A glycine, with no side chain of its own, leaves an opening among the tyrosine, lysine and aliphatic residues on the strands of our target, a DUF2147 domain-containing protein from Alphaproteobacteria. A helical minibinder of 71 residues lies against these strands and the neighbouring loops. All structures and binding effects described here are computed predictions, not measurements.

Target sequence: MVAVTALALGLAAGAGAARASEDATGTWRMSNGKVTVRVAHCGQGLCGRVVALKKPHDGKGRPRLDKENPNPALRSRPVIGLTILSNMKASGKGTWSGTIYNPDDGNTYSSSMQLLGPSTMKVNGCVAGVLCKSLKFIRVD

Starting binder: SALERILRLVEELRALAKVSESEQEVIDFAKSVIEEFDENDDEPLLTSFGILNEIARIYKKARRRIRKLKQ

Backbone model:
Amino acid sequence: MVAVTALALGLAAGAGAARASEDATGTWRMSNGKVTVRVAHCGQGLCGRVVALKKPHDGKGRPRLDKENPNPALRSRPVIGLTILSNMKASGKGTWSGTIYNPDDGNTYSSSMQLLGPSTMKVNGCVAGVLCKSLKFIRVD
Amino acid sequence: SALERILRLVEELRALAKVSESEQEVIDFAKSVIEEFDENDDEPLLTSFGILNEIARIYKKARRRIRKLKQ
């Protein structure tokens, strides 16, 4: 008699863990430690907000500010707390496309995020169609 | 510093971009400069995207010049 059949099917339902690993939400630190972002749902996509910096203060002990922002009214905002990944809408399995804001130069770039595994994510920025730079992020929660 | 080295490579790209007659030569050098930027260096936040934007500007200017030479 197949008294064990239901138990084996229950263990196979560990697919719930696989679904969680395909979720890009959570806290991600860049592999060089320079920035940590929290990725969460926003509107119909995902957003990433800066929650930590390797160097959170400038050379005079003041919080790092969004000083390069093209809008002068926004330049006094701390970099910690900024949304830098915006409108990240699903574009395939484990992939999202949207924009990344770079407070170092005040520019916004088209961007993609791709899960490479449960704790590894690649974030791309591209210009001129083919000139791309990738950043690697590691899950820390 | 790694930033100083990358900025020197950008100046080399700029010099090549002024004289090259090959879009492929310019884009290949541009890609090699991008690959030299190590995200593990102690650089400002997301500096590699700012340098990427400048490299793209240099390439696009060279592309326009080269295409006019072939008209």

Each mutant is made from the best binder so far, the incumbent, and compared with it. Mutations always refer to the binder.

Is F49W favourable or unfavourable for binding?

Prediction: Favourable. In helix 3, phenylalanine rests against target I100, Y109, G125, K133 and L135. Tryptophan keeps all but I100, though the backbone hydrogen bond to Y109 goes. Its broader ring may better cover the opening over the glycine. The binder also shifts, giving up backbone hydrogen bonds to target K34 while its D38 gains a salt bridge to target K133. F49W is carried forward.

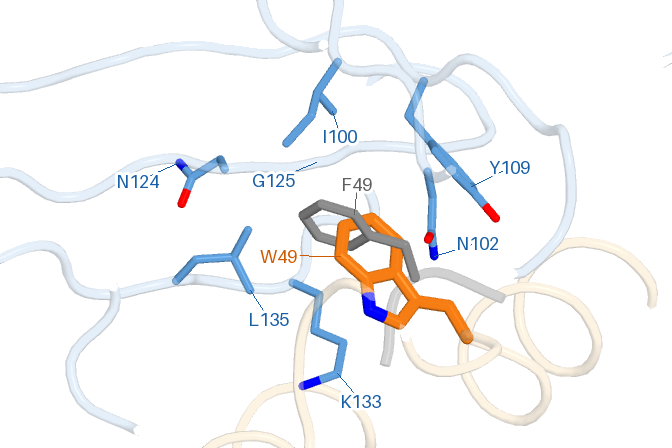
F49W is shown with target residues including Y109, G125, K133 and L135, with the old side chain gray, the new one orange and the target's residues blue. In every panel, a dashed line is a polar contact in that particular model; the discussion ignores those that don't recur across predictions.

What is S48K+L52I likely to do to binding?

Prediction: Likely diminish it greatly. In helix 3, S48 grazes target D104 and D105, while L52 lies against target V127 and L131. The mutant cannot be placed reliably, so its contacts are unknown. A long lysine or a β-branched isoleucine might fit poorly, but neither can be blamed alone.

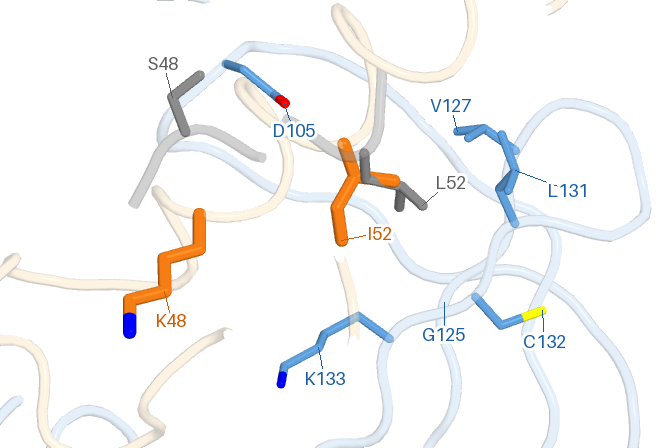
S48K+L52I is shown near target D105, V127, L131 and K133.

Does Y59I disrupt the binder's association with the target?

Prediction: Yes, severely. The helix 3 tyrosine covers target A128 and L131, and with isoleucine no dependable bound arrangement emerges. The shorter side chain probably cannot replace the ring across this nonpolar patch.

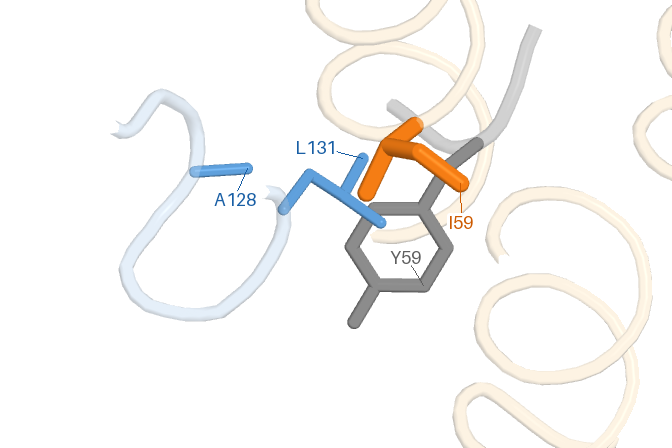
Y59I is shown beside target A128 and L131.

Is A30W an upgrade over the incumbent for binding?

Prediction: No, it's a large downgrade. The helix 2 alanine just reaches target L131. The mutant has no convincing docked position, which suggests that there is too little room for tryptophan.

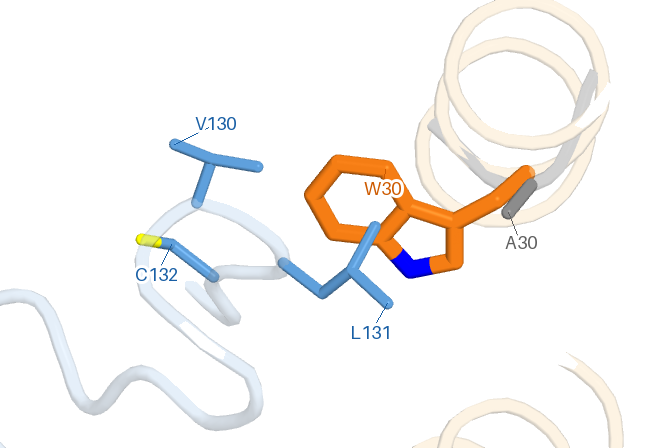
A30W, laid onto the earlier design's pose, is shown with target V130, L131 and C132.

Would K31I+P44Y be favourable or unfavourable for binding?

Prediction: Unfavourable. In helix 2, K31 leans on target V130, whereas isoleucine only brushes target L131. In the binder's loop, P44 contacts target L135, but tyrosine meets target R64 and D104 instead. The binder shifts, and its D38 loses its bonds to target K133 and S134. The new contacts apparently fail to repay the losses, though either mutation could be responsible.

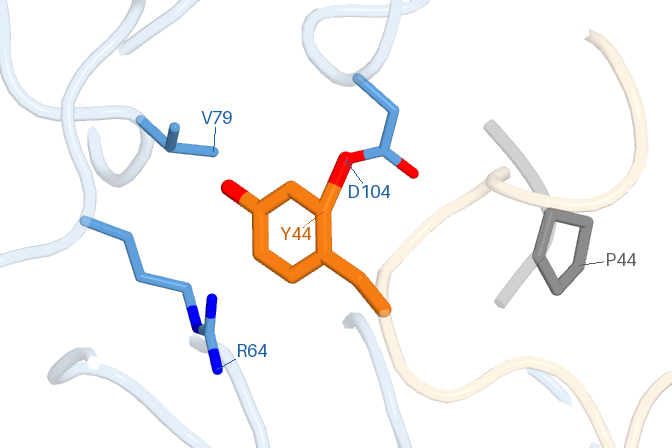
P44Y is shown with target R64, V79 and D104, with the old binder laid onto the new pose.

How is D41E+L46K likely to affect binding?

Prediction: It likely enhances it. Loop residue D41 forms a salt bridge with target K133, while glutamate finds no lasting partner. In helix 3, L46 touches target V35, P103 and D104, while lysine only skims D104. Lysine may suit this acidic neighbourhood, but the contacts, mostly losses, do not explain the gain. Both mutations join the incumbent.

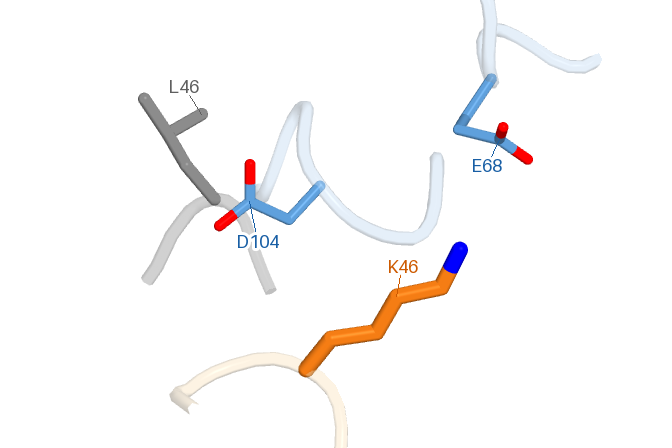
L46K is shown with target E68 and D104, with the old binder laid onto the new pose.

Does A56G disrupt association with the target?

Prediction: No, association is promoted. Alanine in helix 3 sits against target V127, and glycine makes only light contact with V127 and L131. Binder A30 now settles on target L131 and binder W49 on target N102, although other packing is lost. Removing the methyl group may let the helices seat better, offsetting glycine's usual cost to a helix. A56G is kept.

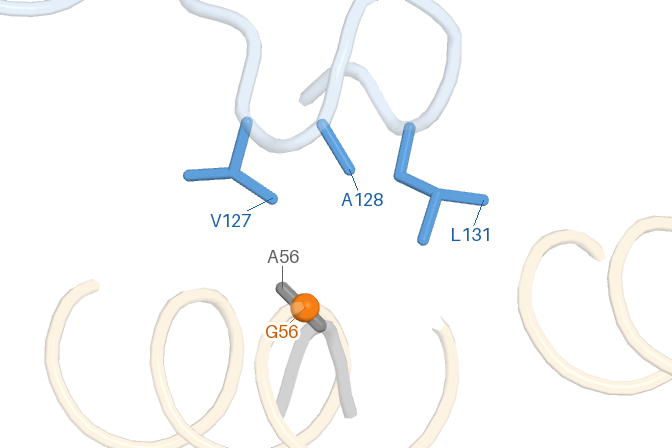
A56G is shown opposite target V127, A128 and L131.

For binding, is F37L+L45G an upgrade over the incumbent?

Prediction: Yes, it's an upgrade. Neither F37 in helix 2 nor L45 in helix 3 has a persistent target contact in the incumbent. The new leucine grazes target K133, and the glycine grazes target K34 and D104. Binder D38 and E41 both gain salt bridges to target K133, so the benefit may be indirect. The pair goes forward together.

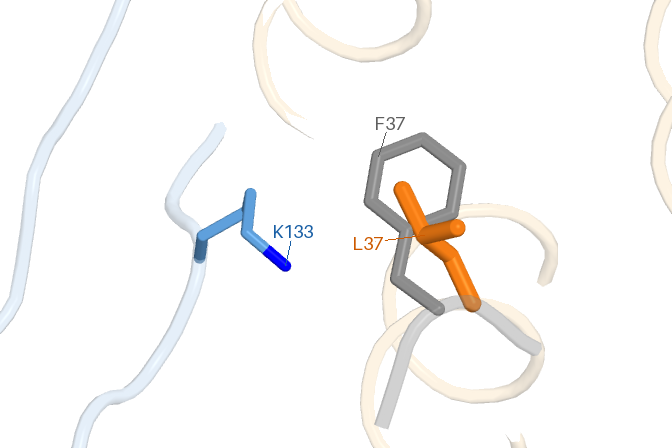
F37L is shown beside target K133.

Is W49M favourable or unfavourable for binding?

Prediction: Strongly unfavourable. Tryptophan spans target Y109, G125, K133 and L135, and methionine retains only Y109. A flexible, unbranched chain may settle poorly in this opening.

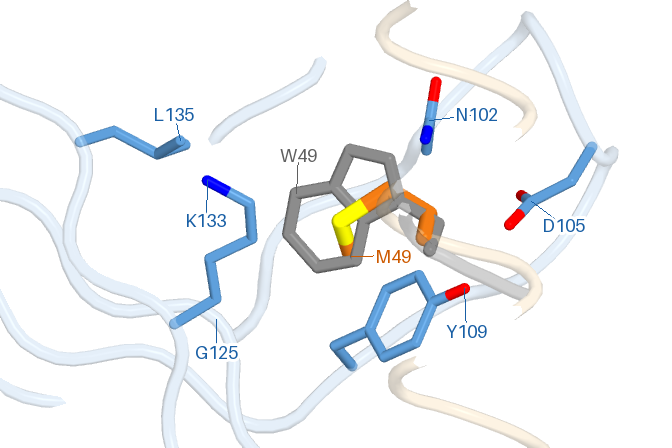
W49M is shown among target residues including Y109, G125, K133 and L135.

What is I34M likely to do to binding?

Prediction: Likely diminish it sharply. From helix 2, isoleucine presses on target L131 and K133, but methionine holds only K133. Other binder residues pick up contacts with target V130 and L131, apparently without replacing the close fit of the branched side chain.

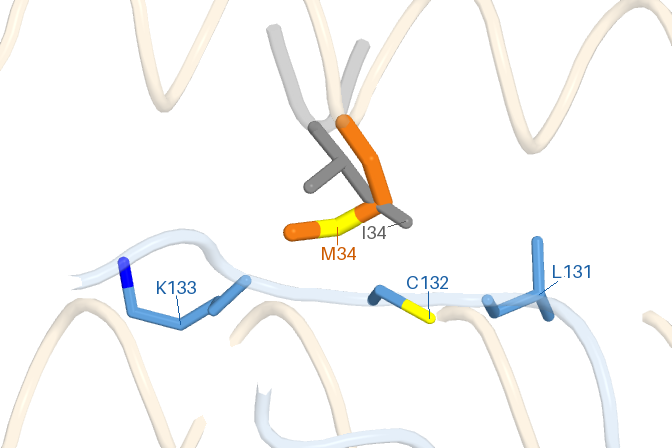
I34M is shown with target L131, C132 and K133.

Does A30S disrupt the binder's association with the target?

Prediction: No, association is essentially unaffected. Serine rests on target L131 just as alanine does. Taken with A30W, this suggests that small size matters more than polarity at this helix 2 position. The incumbent keeps alanine.

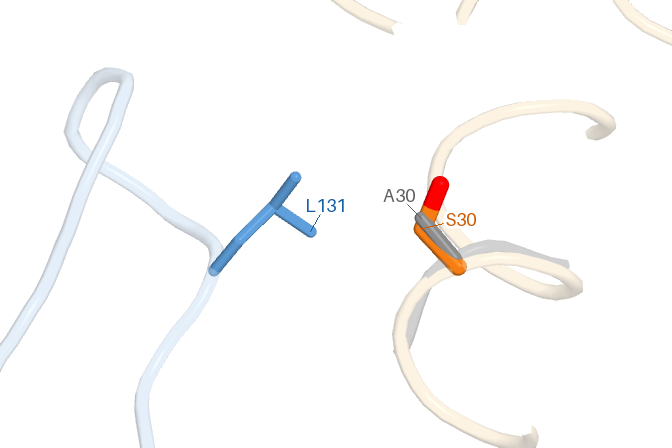
A30S is shown next to target L131.

Is L52N an upgrade over the incumbent for binding?

Prediction: No, it's a steep downgrade. Leucine in helix 3 contacts target V127 and K133, and asparagine lets go of V127. A polar amide is probably a poor partner for the valine's hydrocarbon surface.

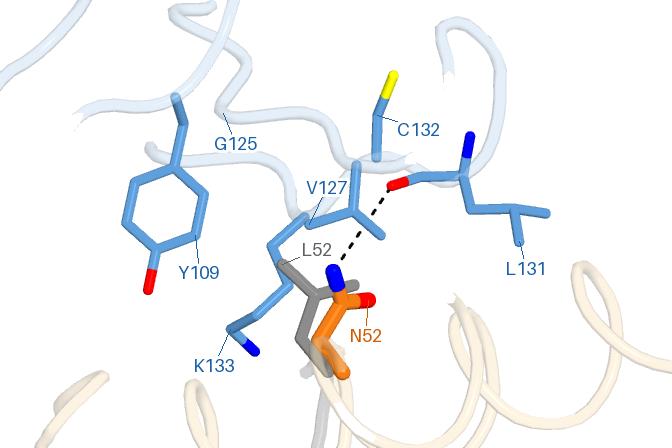
L52N is shown with target residues including V127, L131 and K133.

Would I27E be favourable or unfavourable for binding?

Prediction: Neither; it looks neutral. Both side chains lie against target V130 from helix 2, and a few contacts are added elsewhere. Glutamate may supply that packing through its methylene groups while leaving its charge in water. Isoleucine stays.

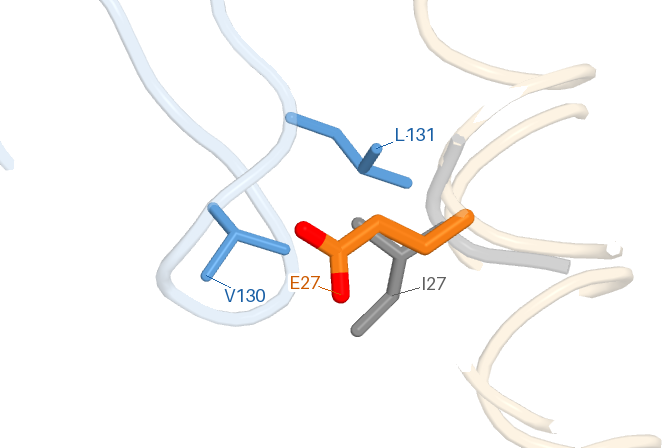
I27E is shown near target V130 and L131.

What is E43L likely to do to binding?

Prediction: Likely enhance it. The loop glutamate brushes target N32 and K34, whereas leucine has no stable contact. Nearby, binder E41 trades its salt bridge with target K133 for hydrogen bonds to target S31 and N32. The gain may therefore come from a rearranged loop. E43L enters the incumbent.

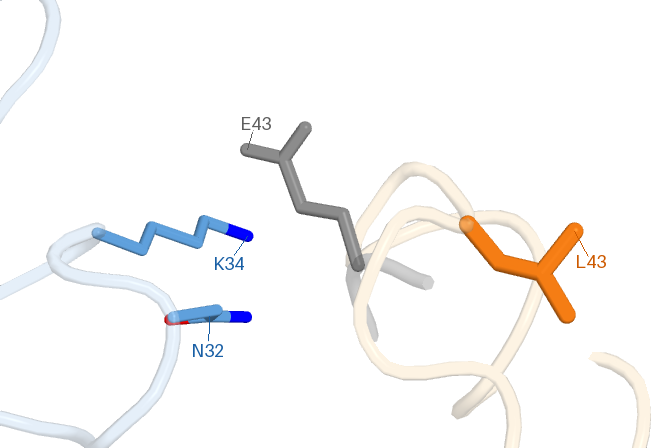
E43L is shown with target N32 and K34.

Does L52W disrupt association with the target?

Prediction: Yes, badly. Tryptophan keeps leucine's contacts with target V127 and K133, adds target Y109, G125 and C126, and hydrogen-bonds to the backbone of target L131. However, binder W49 loses its contact with target G125. Two tryptophans one helical turn apart may compete for the same space, so touching more of the target need not help.

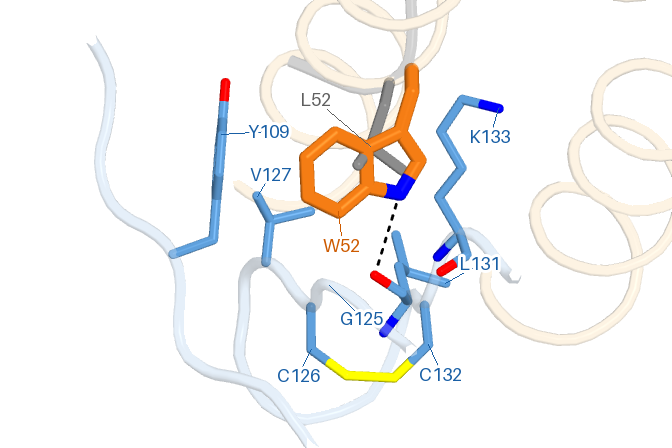
L52W is shown among target residues including Y109, G125, V127 and K133.

Is W49L an upgrade over the incumbent for binding?

Prediction: No, it's a sideways move. Leucine keeps target N102 and Y109 and adds D105, while giving up G125, K133 and L135. A large ring thus seems dispensable here. The contacts do not fully explain why leucine fares so much better than methionine, though branching or the intervening E43L mutation might matter. Tryptophan stays.

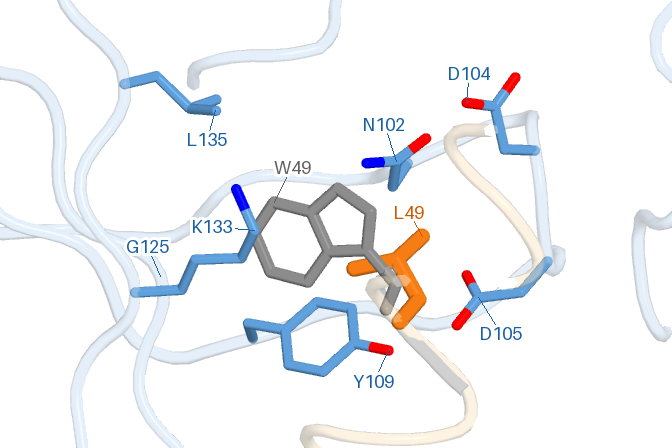
W49L is shown with target residues including N102, D105, Y109 and G125.

The best design of the series carries F37L+D41E+E43L+L45G+L46K+F49W+A56G. Its interface is modelled with confidence, and it is predicted to bind far better than the starting binder.

Best design: SALERILRLVEELRALAKVSESEQEVIDFAKSVIEELDENEDLPGKTSWGILNEIGRIYKKARRRIRKLKQ

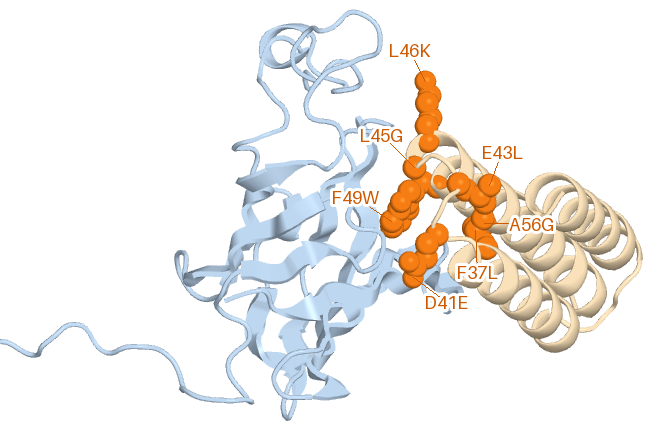
The whole final complex is shown with the target pale blue, the binder pale orange and the side chains that differ from the start as orange spheres.

Against this target, the predictions favour a binder that covers the nonpolar stretch of target V127, A128, V130 and L131 with well-fitted side chains. On the binder, that means a branched isoleucine at 34, leucine at 52, an aromatic tyrosine at 59, a small residue at 30 and glycine at 56, while position 27 accepts either isoleucine or glutamate. Binder position 49 faces target Y109 and G125 and does well with tryptophan, with leucine a comparable alternative.

Around this core, the favoured design makes polar contacts: binder D38 with target K133 and S134, binder E41 with target S31 and N32, binder K46 with target E68, and binder N53 with target Y109. No mutant isolates their separate contributions. The predictions argue against methionine at binder positions 34 and 49, great bulk at 30 and 52, a polar amide at 52, and trading the ring at 59 for isoleucine.